# Shaping a nanobody against a helical face of sigma-70

A tyrosine lies on a helical face of the RNA polymerase subunit sigma-70 from Flavobacteriaceae, with a tryptophan one turn away and polar residues nearby. This face was the site for a nanobody design. Every structure and binding effect described here was computed, and none was measured.

Target sequence, possibly a single domain: MKNKDKEIDTKLILDYQSGKSSAFIVLVKRWHVGFCKLACFYVKDRDVAKDIAQESWTIIYNKLEDLKDPMKFKSWAISIVTRRAIDFLRAQEREQKRKIEYQALVSNNQDETEGDREEIKRILLQEIQKLSSDHQQVLQLFYVESYSLKEIGNTLGISVGTTKSRLFHAREQLKKVILKYRKNGRI

Starting nanobody: QVQLVESGGGVVQPGRSLRLSCAASGSIILIFTMGWYRQAPGKQRELVASIFALDDSTNYADSVKGRFTISRDNSKNTMYLQMNSLKPEDTAVYYCYAKALSGGGGGGARAEVYWGQGTQVTVSS

Computed backbone of the complex, before any changes:
């Protein structure tokens, strides 16, 4: 529970709206490192994460007047950073799919000699990426950001019940993939 | 828009020091990065040093590590490059750059890279 952060952010946003432009820089300094870490959780690259955070601040600045409730700044801003990181991953996935399709046209053998423990990890990451963006978002907010179900609902504009349902379905889908792999052996 | 003005260049003897300054002005909302590139005649432009404004982390080209120091004023409008133990191979035009969010409110702000006009540094006997 971070009521102090909400009060500080609300005052900074109100100051900015009243013409104190320096309040935006203070808001940036409060959250920037956290946004870089959030982006880096998704993209696993510090330089890309910095670019995502910078792009996110541009979007935040341009949309800050549209934020109806300044007390919701954290959840709102985190959703922007998260969407930019996921968009990057989707663009990267599309490029990787094009590579795989080209390699299949050129070669018919894709055998790997890497360890099986890395294969299970790769399969899980691939399955997470196949989940809808809605499912990926609730998993990240709940397990990585430690958001409550209410905070997730507020961030995504959905009910607590919908949040619970999405978490359940996302976990069940990943559980089925893990169980299938373990019961049937390696793929 | 954002304007960058360099100063502090000149002609010096090997082993001496210079301090370059870069003043940023204009409709600046937020500076992400400031830094220095240099270009000698007939050579490619190269990064010399950069500073990330939000956490003050720095990056230096190997050729200047230990000799050059990048810093910023607390006002965040001016950046400096202290160049010690200058060598003839440091002779170049030095360009200030900044990556910054600029422009007006109401959805018109953009993140862009800005360059100064350059300042000549000549290290010769």
């Amino acid at each position: 529970m971070k009521n102090k952060d909400k009060e500080i952010d609300t005052k900074l946003i109100l100051d900015y709206q009243s013409g104190k432009s320096s309040a935006f820089i203070v808001l940036v300094k409060r959250w920037h490192v956290g946004f870089c870490k959030l982006a880096c959780f998704y993209v696993k690259d510090r330089d890309v994460a910095k670019d995502i955070a910078q792009e996110s601040w541009t979007i935040i600045y341009n949309k800050l007047e549209d934020l109806k409730d300044p007390m919701k700044f954290k959840s709102w801003a985190i959703s922007i950073v998260t969407r930019r990181a996921i968009d990057f991953l989707r663009a990267q996935e599309r490029e990787q799919k094009r590579k795989i399709e080209y390699q299949a046209l050129v070669s018919n053998n894709q055998d790997e000699t890497e360890g099986d423990r890395e294969e299970i990890k790769r399969i899980l990451l691939q399955e997470i990426q196949k989940l809808s963006s809605d499912h990926q978002q609730v998993l990240q907010l709940f397990y990585v950001e430690s958001y409550s179900l209410k905070e997730i609902g507020n961030t995504l504009g959905i009910s607590v019940g919908t949040t619970k349902s999405r978490l359940f379905h996302a976990r069940e889908q990943l559980k089925k993939v893990i169980l299938k792999y373990r019961k049937n052996g390696r793929i | 828009q954002v304007q960058l003005v360099e100063s502090g260049g000149g002609v010096v003897q090997p082993g001496r020091s210079l301090r370059l300054s870069c003043a940023a002005s204009g409709s600046i909302i937020l500076i992400f990065t400031m830094g220095w590139y240099r270009q000698a005649p007939g050579k490619q432009r190269e990064l010399v040093a950069s500073i990330f404004a939000l956490d003050d982390s720095t990056n230096y080209a190997d050729s200047v590590k230990g000799r050059f120091t990048i810093s910023r004023d607390n006002s965040k409008n001016t950046m400096y490059l202290q160049m010690n133990s200058l060598k003839p191979e440091d002779t170049a035009v030095y360009y200030c750059y900044a990556k910054a969010l600029s422009g007006g409110g109401g959805g018109g702000a953009r993140a862009e890279v800005y360059w100064g006009q350059g300042t000549q540094v000549t290290v010769s006997s």

Numbering runs sequentially along each chain and follows no antibody scheme. Mutations were always in the binder, and each variant was built on and compared with the current lead, initially the starting nanobody.

## 1. Leu54→Gln and Leu101→Asp

Leu54 in CDR2 rested on target Val28 and His32, and Leu101 in CDR3 on target Thr58 and Tyr61. Predicted affinity was lower. The pose shifted, rearranging the CDR1 contacts. The glutamine kept only Val28, while the aspartate hydrogen-bonded to Tyr61 but left Thr58. The new bond apparently could not repay the lost nonpolar contact.

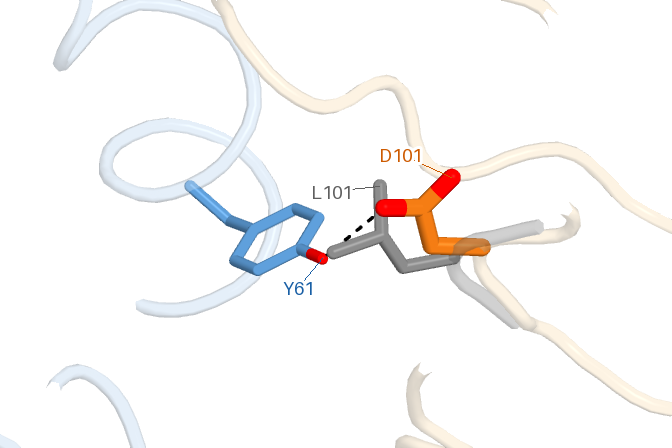
Leu101→Asp beside target Tyr61, with the old binder laid onto the new pose; in close-ups, old side chains are gray, new ones orange and target residues blue. Here and below, any dashes link polar atoms that lie close in one sampled model; a bond that most other predictions lack is treated as absent in the text.

## 2. Ile29→Met and Leu54→Glu

Ile29 in CDR1 touched target Phe24 and Tyr61, and Leu54 covered target Val28 and His32. The variant came out far behind in the prediction and could not be placed reliably. A charge against Val28 may have been costly, though the flexible methionine could also have contributed.

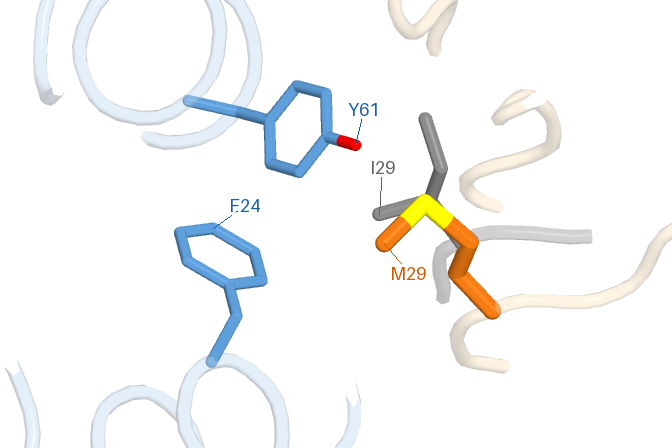
Ile29→Met with target Phe24 and Tyr61.

## 3. Gly108→Leu and Ala109→Gln

In CDR3, Gly108 grazed target Asn62, while Ala109 lay against target Tyr61 and hydrogen-bonded to Asn62 through its backbone. This pair lowered predicted affinity. The glutamine preserved both interactions and the leucine settled against Asn62, so the contacts did not explain the decline.

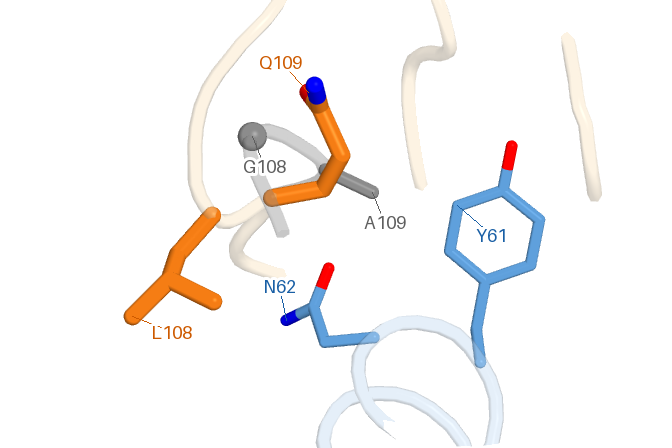
Gly108→Leu and Ala109→Gln with target Tyr61 and Asn62.

## 4. Ile29→Val and Phe52→Leu

Ile29 sat against target Phe24 and Tyr61, whereas Phe52 in CDR2 only brushed target Gln54. Predicted affinity was higher, and the variant became the current lead. Valine held both aromatic partners, and the leucine met target Lys50, whose long carbon chain can accept a nonpolar neighbour. Either mutation could have supplied the gain.

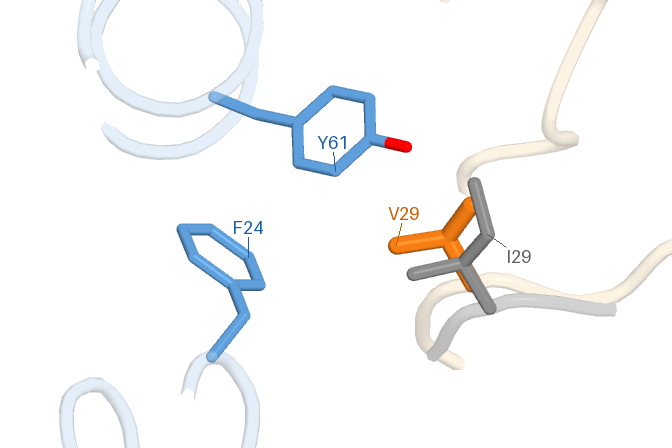
Ile29→Val with target Phe24 and Tyr61, the old binder laid onto the new pose.

## 5. Asp55→Glu and Val113→Asp

Asp55 in CDR2 formed a salt bridge with target Lys50, and Val113 in CDR3 had no lasting partner on the target. The variant came out ahead in the prediction and took over as the current lead. The glutamate traded the salt bridge for a hydrogen bond to target His32, lying against both that ring and Lys50. Its extra reach plausibly helped, although an indirect effect of Asp113, still without a partner, could not be excluded.

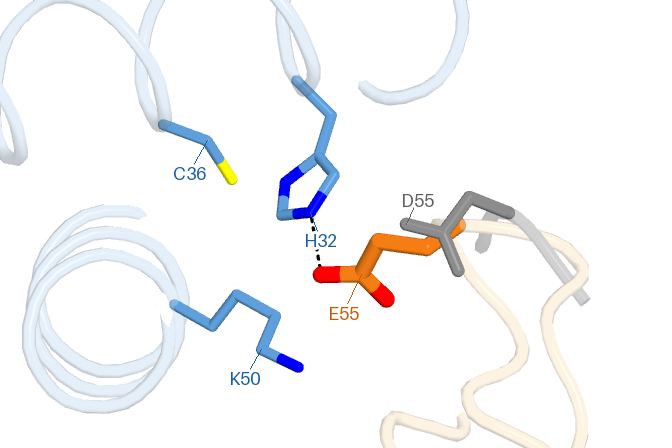
Asp55→Glu with target His32, Cys36 and Lys50.

## 6. Leu30→Ile and Phe32→Arg

In CDR1, Leu30 touched target Val28, and Phe32 lay against target Gln54 and Trp57. Predicted affinity was far lower, and no dependable pose emerged. Replacing a ring with a charged chain seemed the larger disturbance, but the altered branching at position 30 was not tested alone.

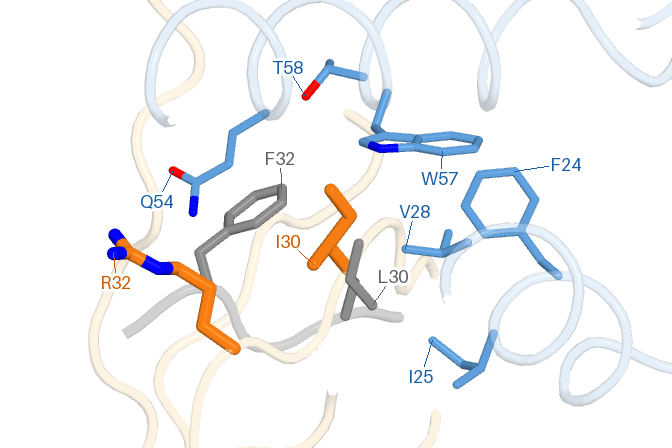
Leu30→Ile and Phe32→Arg with target Phe24, Val28, Gln54 and Trp57.

## 7. Ala109→His and Arg110→Trp

Ala109 engaged target Tyr61 and Asn62, while its CDR3 neighbour Arg110 skimmed target Thr58. The prediction put this variant behind. Histidine retained the alanine's interactions, and tryptophan came no closer to Thr58. The added bulk brought no new partner, but the cause of the loss was unclear.

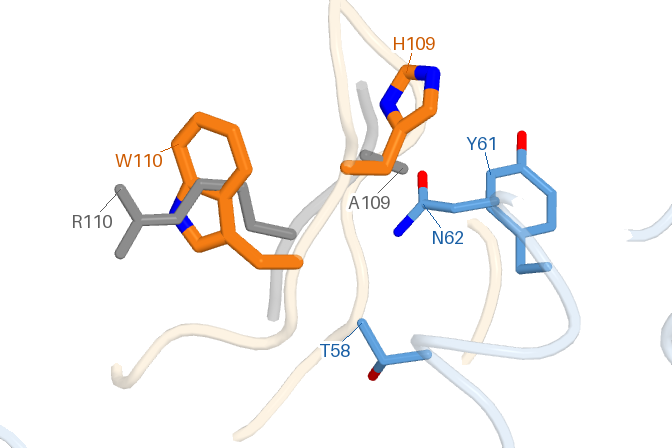
Ala109→His and Arg110→Trp with target Thr58, Tyr61 and Asn62.

## 8. Leu30→Gln and Leu101→Arg

Leu30 contacted target Val28, and Leu101 spanned target Thr58 and Tyr61. With both replaced, predicted affinity was much lower and the binder's placement became uncertain. Polar groups probably paid for shedding water at surfaces that the leucines had covered without that cost.

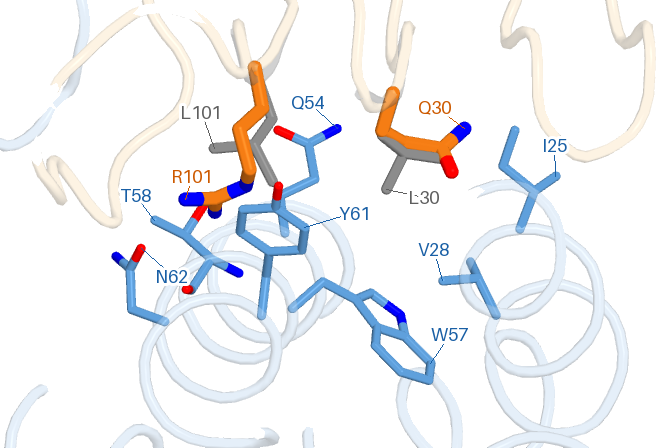
Leu30→Gln and Leu101→Arg near target Val28, Thr58 and Tyr61, the variant laid onto the earlier pose.

## 9. Phe32→Met and Leu54→Ile

Phe32 met target Gln54 and Trp57, and Leu54 met target Val28 and His32. The variant fell far behind in the prediction. Isoleucine kept the leucine's partners, but methionine lost Trp57, and binder Lys99 in CDR3 lost its hydrogen bond to target Gln54. This suggested that position 32 needed the shape of a ring as well as nonpolar character.

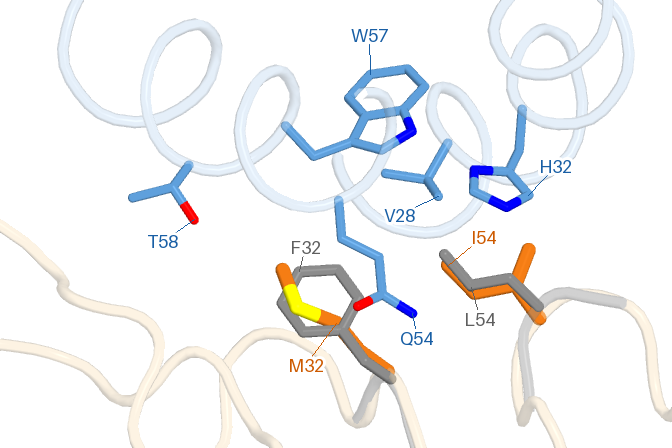
Phe32→Met and Leu54→Ile with target Val28, His32, Gln54 and Trp57.

## 10. Leu30→Tyr and Arg110→Ser

Leu30 leaned on target Val28, and Arg110 made only glancing contact with target Thr58. Predicted affinity was far lower, with no trustworthy pose to inspect. Because the arginine had contributed little contact, crowding by the tyrosine was the likelier explanation.

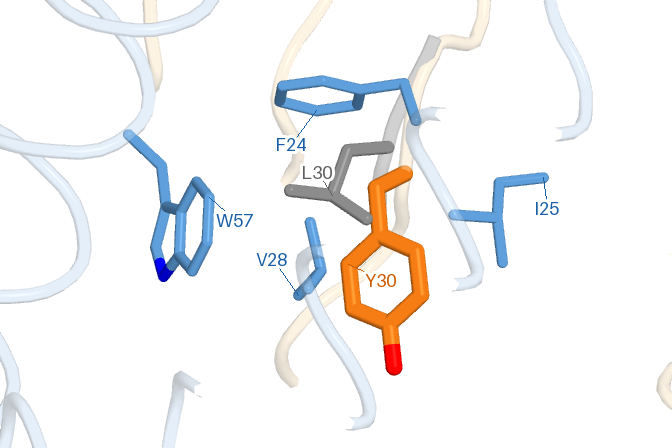
Leu30→Tyr with target Phe24, Ile25, Val28 and Trp57.

## 11. Leu52→Tyr and Leu54→Gly

Leu52 rested on target Lys50, and Leu54 on target Val28 and His32. Together these mutations left the variant far behind in the prediction. The tyrosine touched Lys50 and hydrogen-bonded to His32, but glycine made no stable contact. Binder Glu55 lost its His32 bond and Lys50 contact, and binder Lys99 its bond to target Gln54. The tyrosine apparently displaced an existing partner while the glycine left a gap.

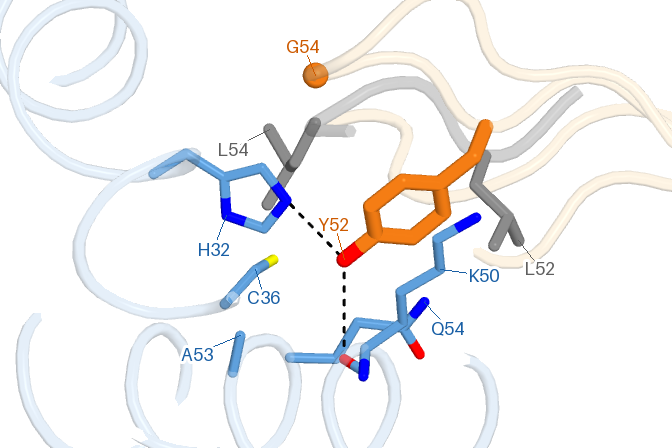
Leu52→Tyr and Leu54→Gly with target His32, Lys50 and Gln54, the old binder laid onto the new pose.

## 12. Val29→Gly and Leu30→Phe

Val29 touched target Phe24 and Tyr61, and Leu30 touched target Val28. Predicted affinity was much lower. The phenylalanine spread across target Phe24, Ile25 and Val28, but the glycine disengaged. Binder Phe32 lost target Trp57, binder Leu54 moved from Val28 to target Gln54, and the hydrogen bond from binder Lys99 disappeared. Redistributing bulk in CDR1 seemed to unsettle all three loops.

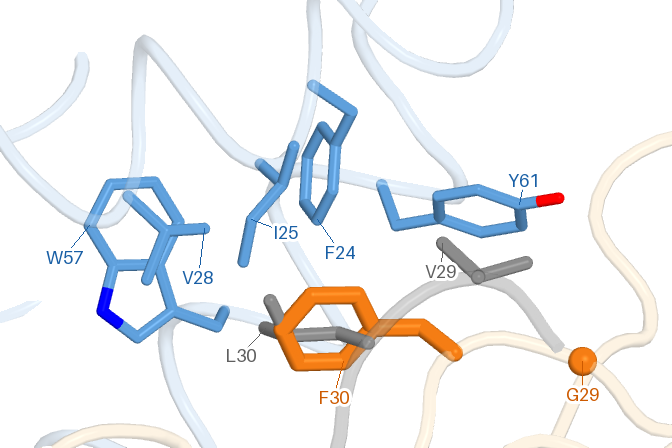
Val29→Gly and Leu30→Phe with target Phe24, Ile25, Val28 and Tyr61.

## 13. Leu52→Phe and Leu101→Phe

Leu52 lay along target Lys50, and Leu101 against target Thr58 and Tyr61. In the prediction, this variant came out far behind. Phe101 kept both partners, but the restored Phe52 scarcely reached Lys50, and binder Lys99 again lost its bond to target Gln54. One or both rings probably fitted less well than leucine.

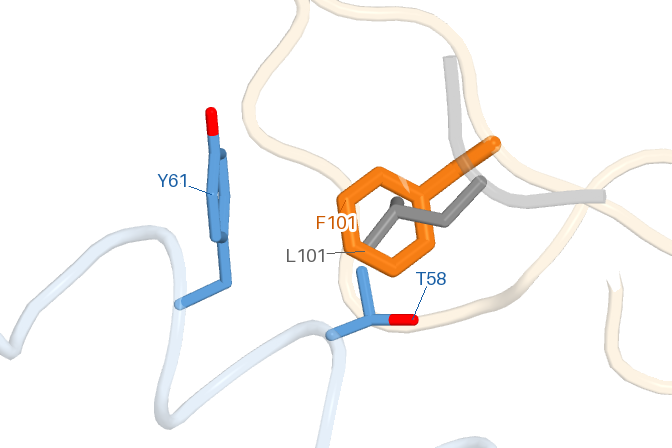
Leu101→Phe with target Thr58 and Tyr61.

## 14. Ala53→Glu and Arg110→Tyr

Ala53 in CDR2 just brushed target Lys29, as Arg110 did target Thr58. Predicted affinity was essentially unchanged, and the current lead was kept. Both replacements stayed marginal, suggesting tolerant positions at the rim. Binder Lys99 gained a salt bridge to target Asp51 and closer contact with target Gln54, without evident net benefit.

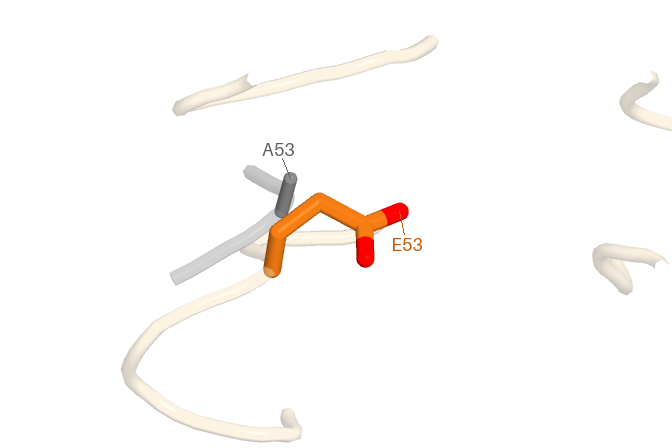
Ala53→Glu, with no target residue close enough to be drawn.

## 15. Lys99→Arg and Ala111→Leu

In CDR3, Lys99 hydrogen-bonded to target Gln54, and Ala111 hardly reached target Thr58. Predicted affinity was higher, making this variant the current lead. Arginine preserved the bond, and leucine nestled against target Gln54, Glu55 and Thr58, although binder Glu55 slipped off target Lys50. Filling the space beside the helix was a plausible source of the gain, but the arginine may have shared in it.

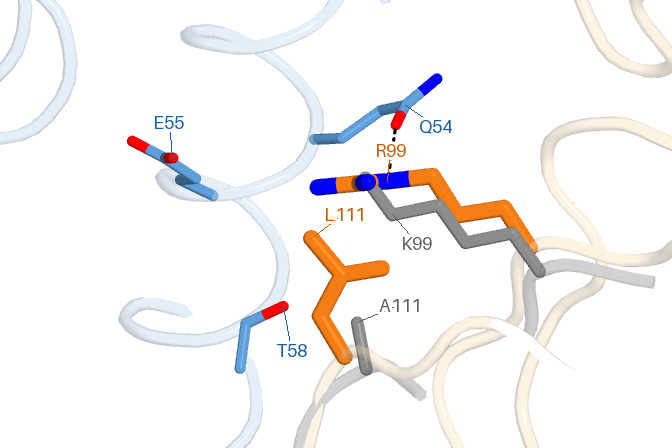
Lys99→Arg and Ala111→Leu with target Gln54, Glu55 and Thr58.

## 16. Gly108→Arg and Ala109→Gly

Gly108 lightly touched target Asn62, and Ala109 contacted target Tyr61 while bonding to Asn62. The variant came out about level in the prediction and was not carried forward. Arginine lay against Asn62, and glycine gave up Tyr61 but kept the backbone hydrogen bond. The two changes may have cancelled, or each may have mattered little.

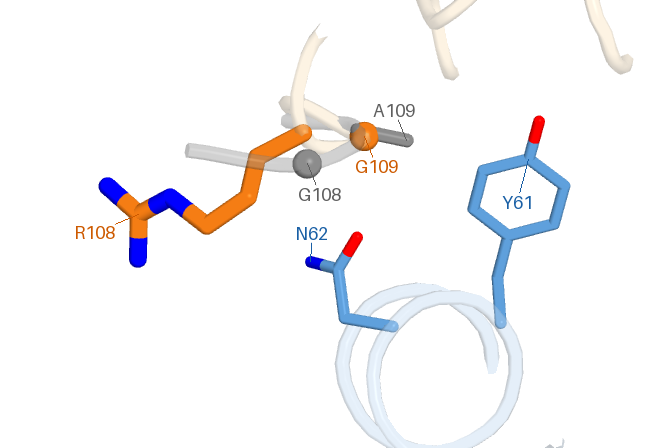
Gly108→Arg and Ala109→Gly with target Tyr61 and Asn62, the old binder laid onto the new pose.

## 17. Phe32→Ser and Leu101→Tyr

Phe32 covered target Gln54 and Trp57, and Leu101 covered target Thr58 and Tyr61. Predicted affinity was far lower, and the pose could not be established. Serine was presumably too small to replace the ring, and tyrosine may have crowded the leucine's site.

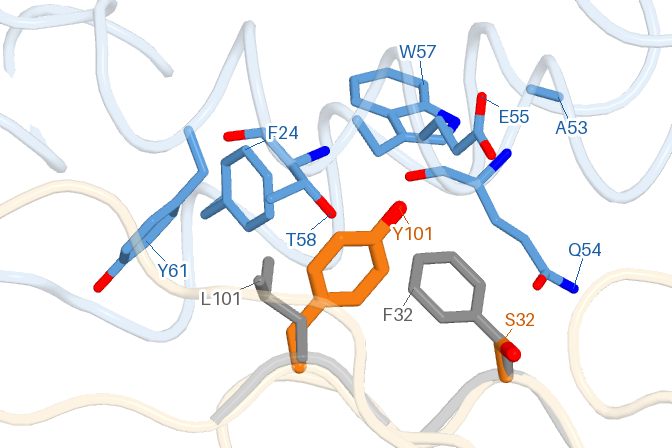
Phe32→Ser and Leu101→Tyr near target Gln54, Trp57, Thr58 and Tyr61, the variant laid onto the earlier pose.

## The resulting design

Variant 15 was the best overall, carrying Ile29→Val, Phe52→Leu, Asp55→Glu, Lys99→Arg, Ala111→Leu and Val113→Asp. It came out far ahead of the starting nanobody in the prediction, with a confidently modelled interface.

Final sequence: QVQLVESGGGVVQPGRSLRLSCAASGSIVLIFTMGWYRQAPGKQRELVASILALEDSTNYADSVKGRFTISRDNSKNTMYLQMNSLKPEDTAVYYCYARALSGGGGGGARLEDYWGQGTQVTVSS

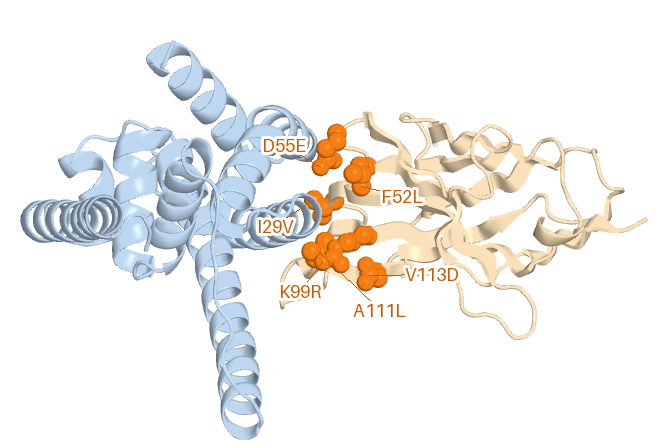
The final complex, with the target pale blue, the binder pale orange and side chains that differ from the start as orange spheres.

## What this target wants from a binder

The predictions favored a closely fitted nonpolar core. In CDR1, that meant a small branched residue at 29 for target Phe24 and Tyr61, leucine at 30 for target Ile25 and Val28, and phenylalanine at 32 for target Gln54 and Trp57. Leucines at binder positions 52 and 54 suited target Lys50 and the patch formed by Val28, Lys29 and His32, respectively. Leucines at 101 and 111 covered the target helix from Gln54 to Tyr61.

Around that core, the favored design made hydrogen bonds from binder Glu55 to target His32, from binder Arg99 to target Gln54, and from the backbone of a small residue at 109 to target Asn62. Binder positions 53, 108 and 110 tolerated some substitutions but yielded no predicted gain.

Because mutations came in pairs, each preference remained an inference. The predictions argued against polar or charged residues in the core, glycine at binder positions 29 or 54, loss of the ring at 32, aromatic rings at 30, 52 or 101, and extra bulk at 109.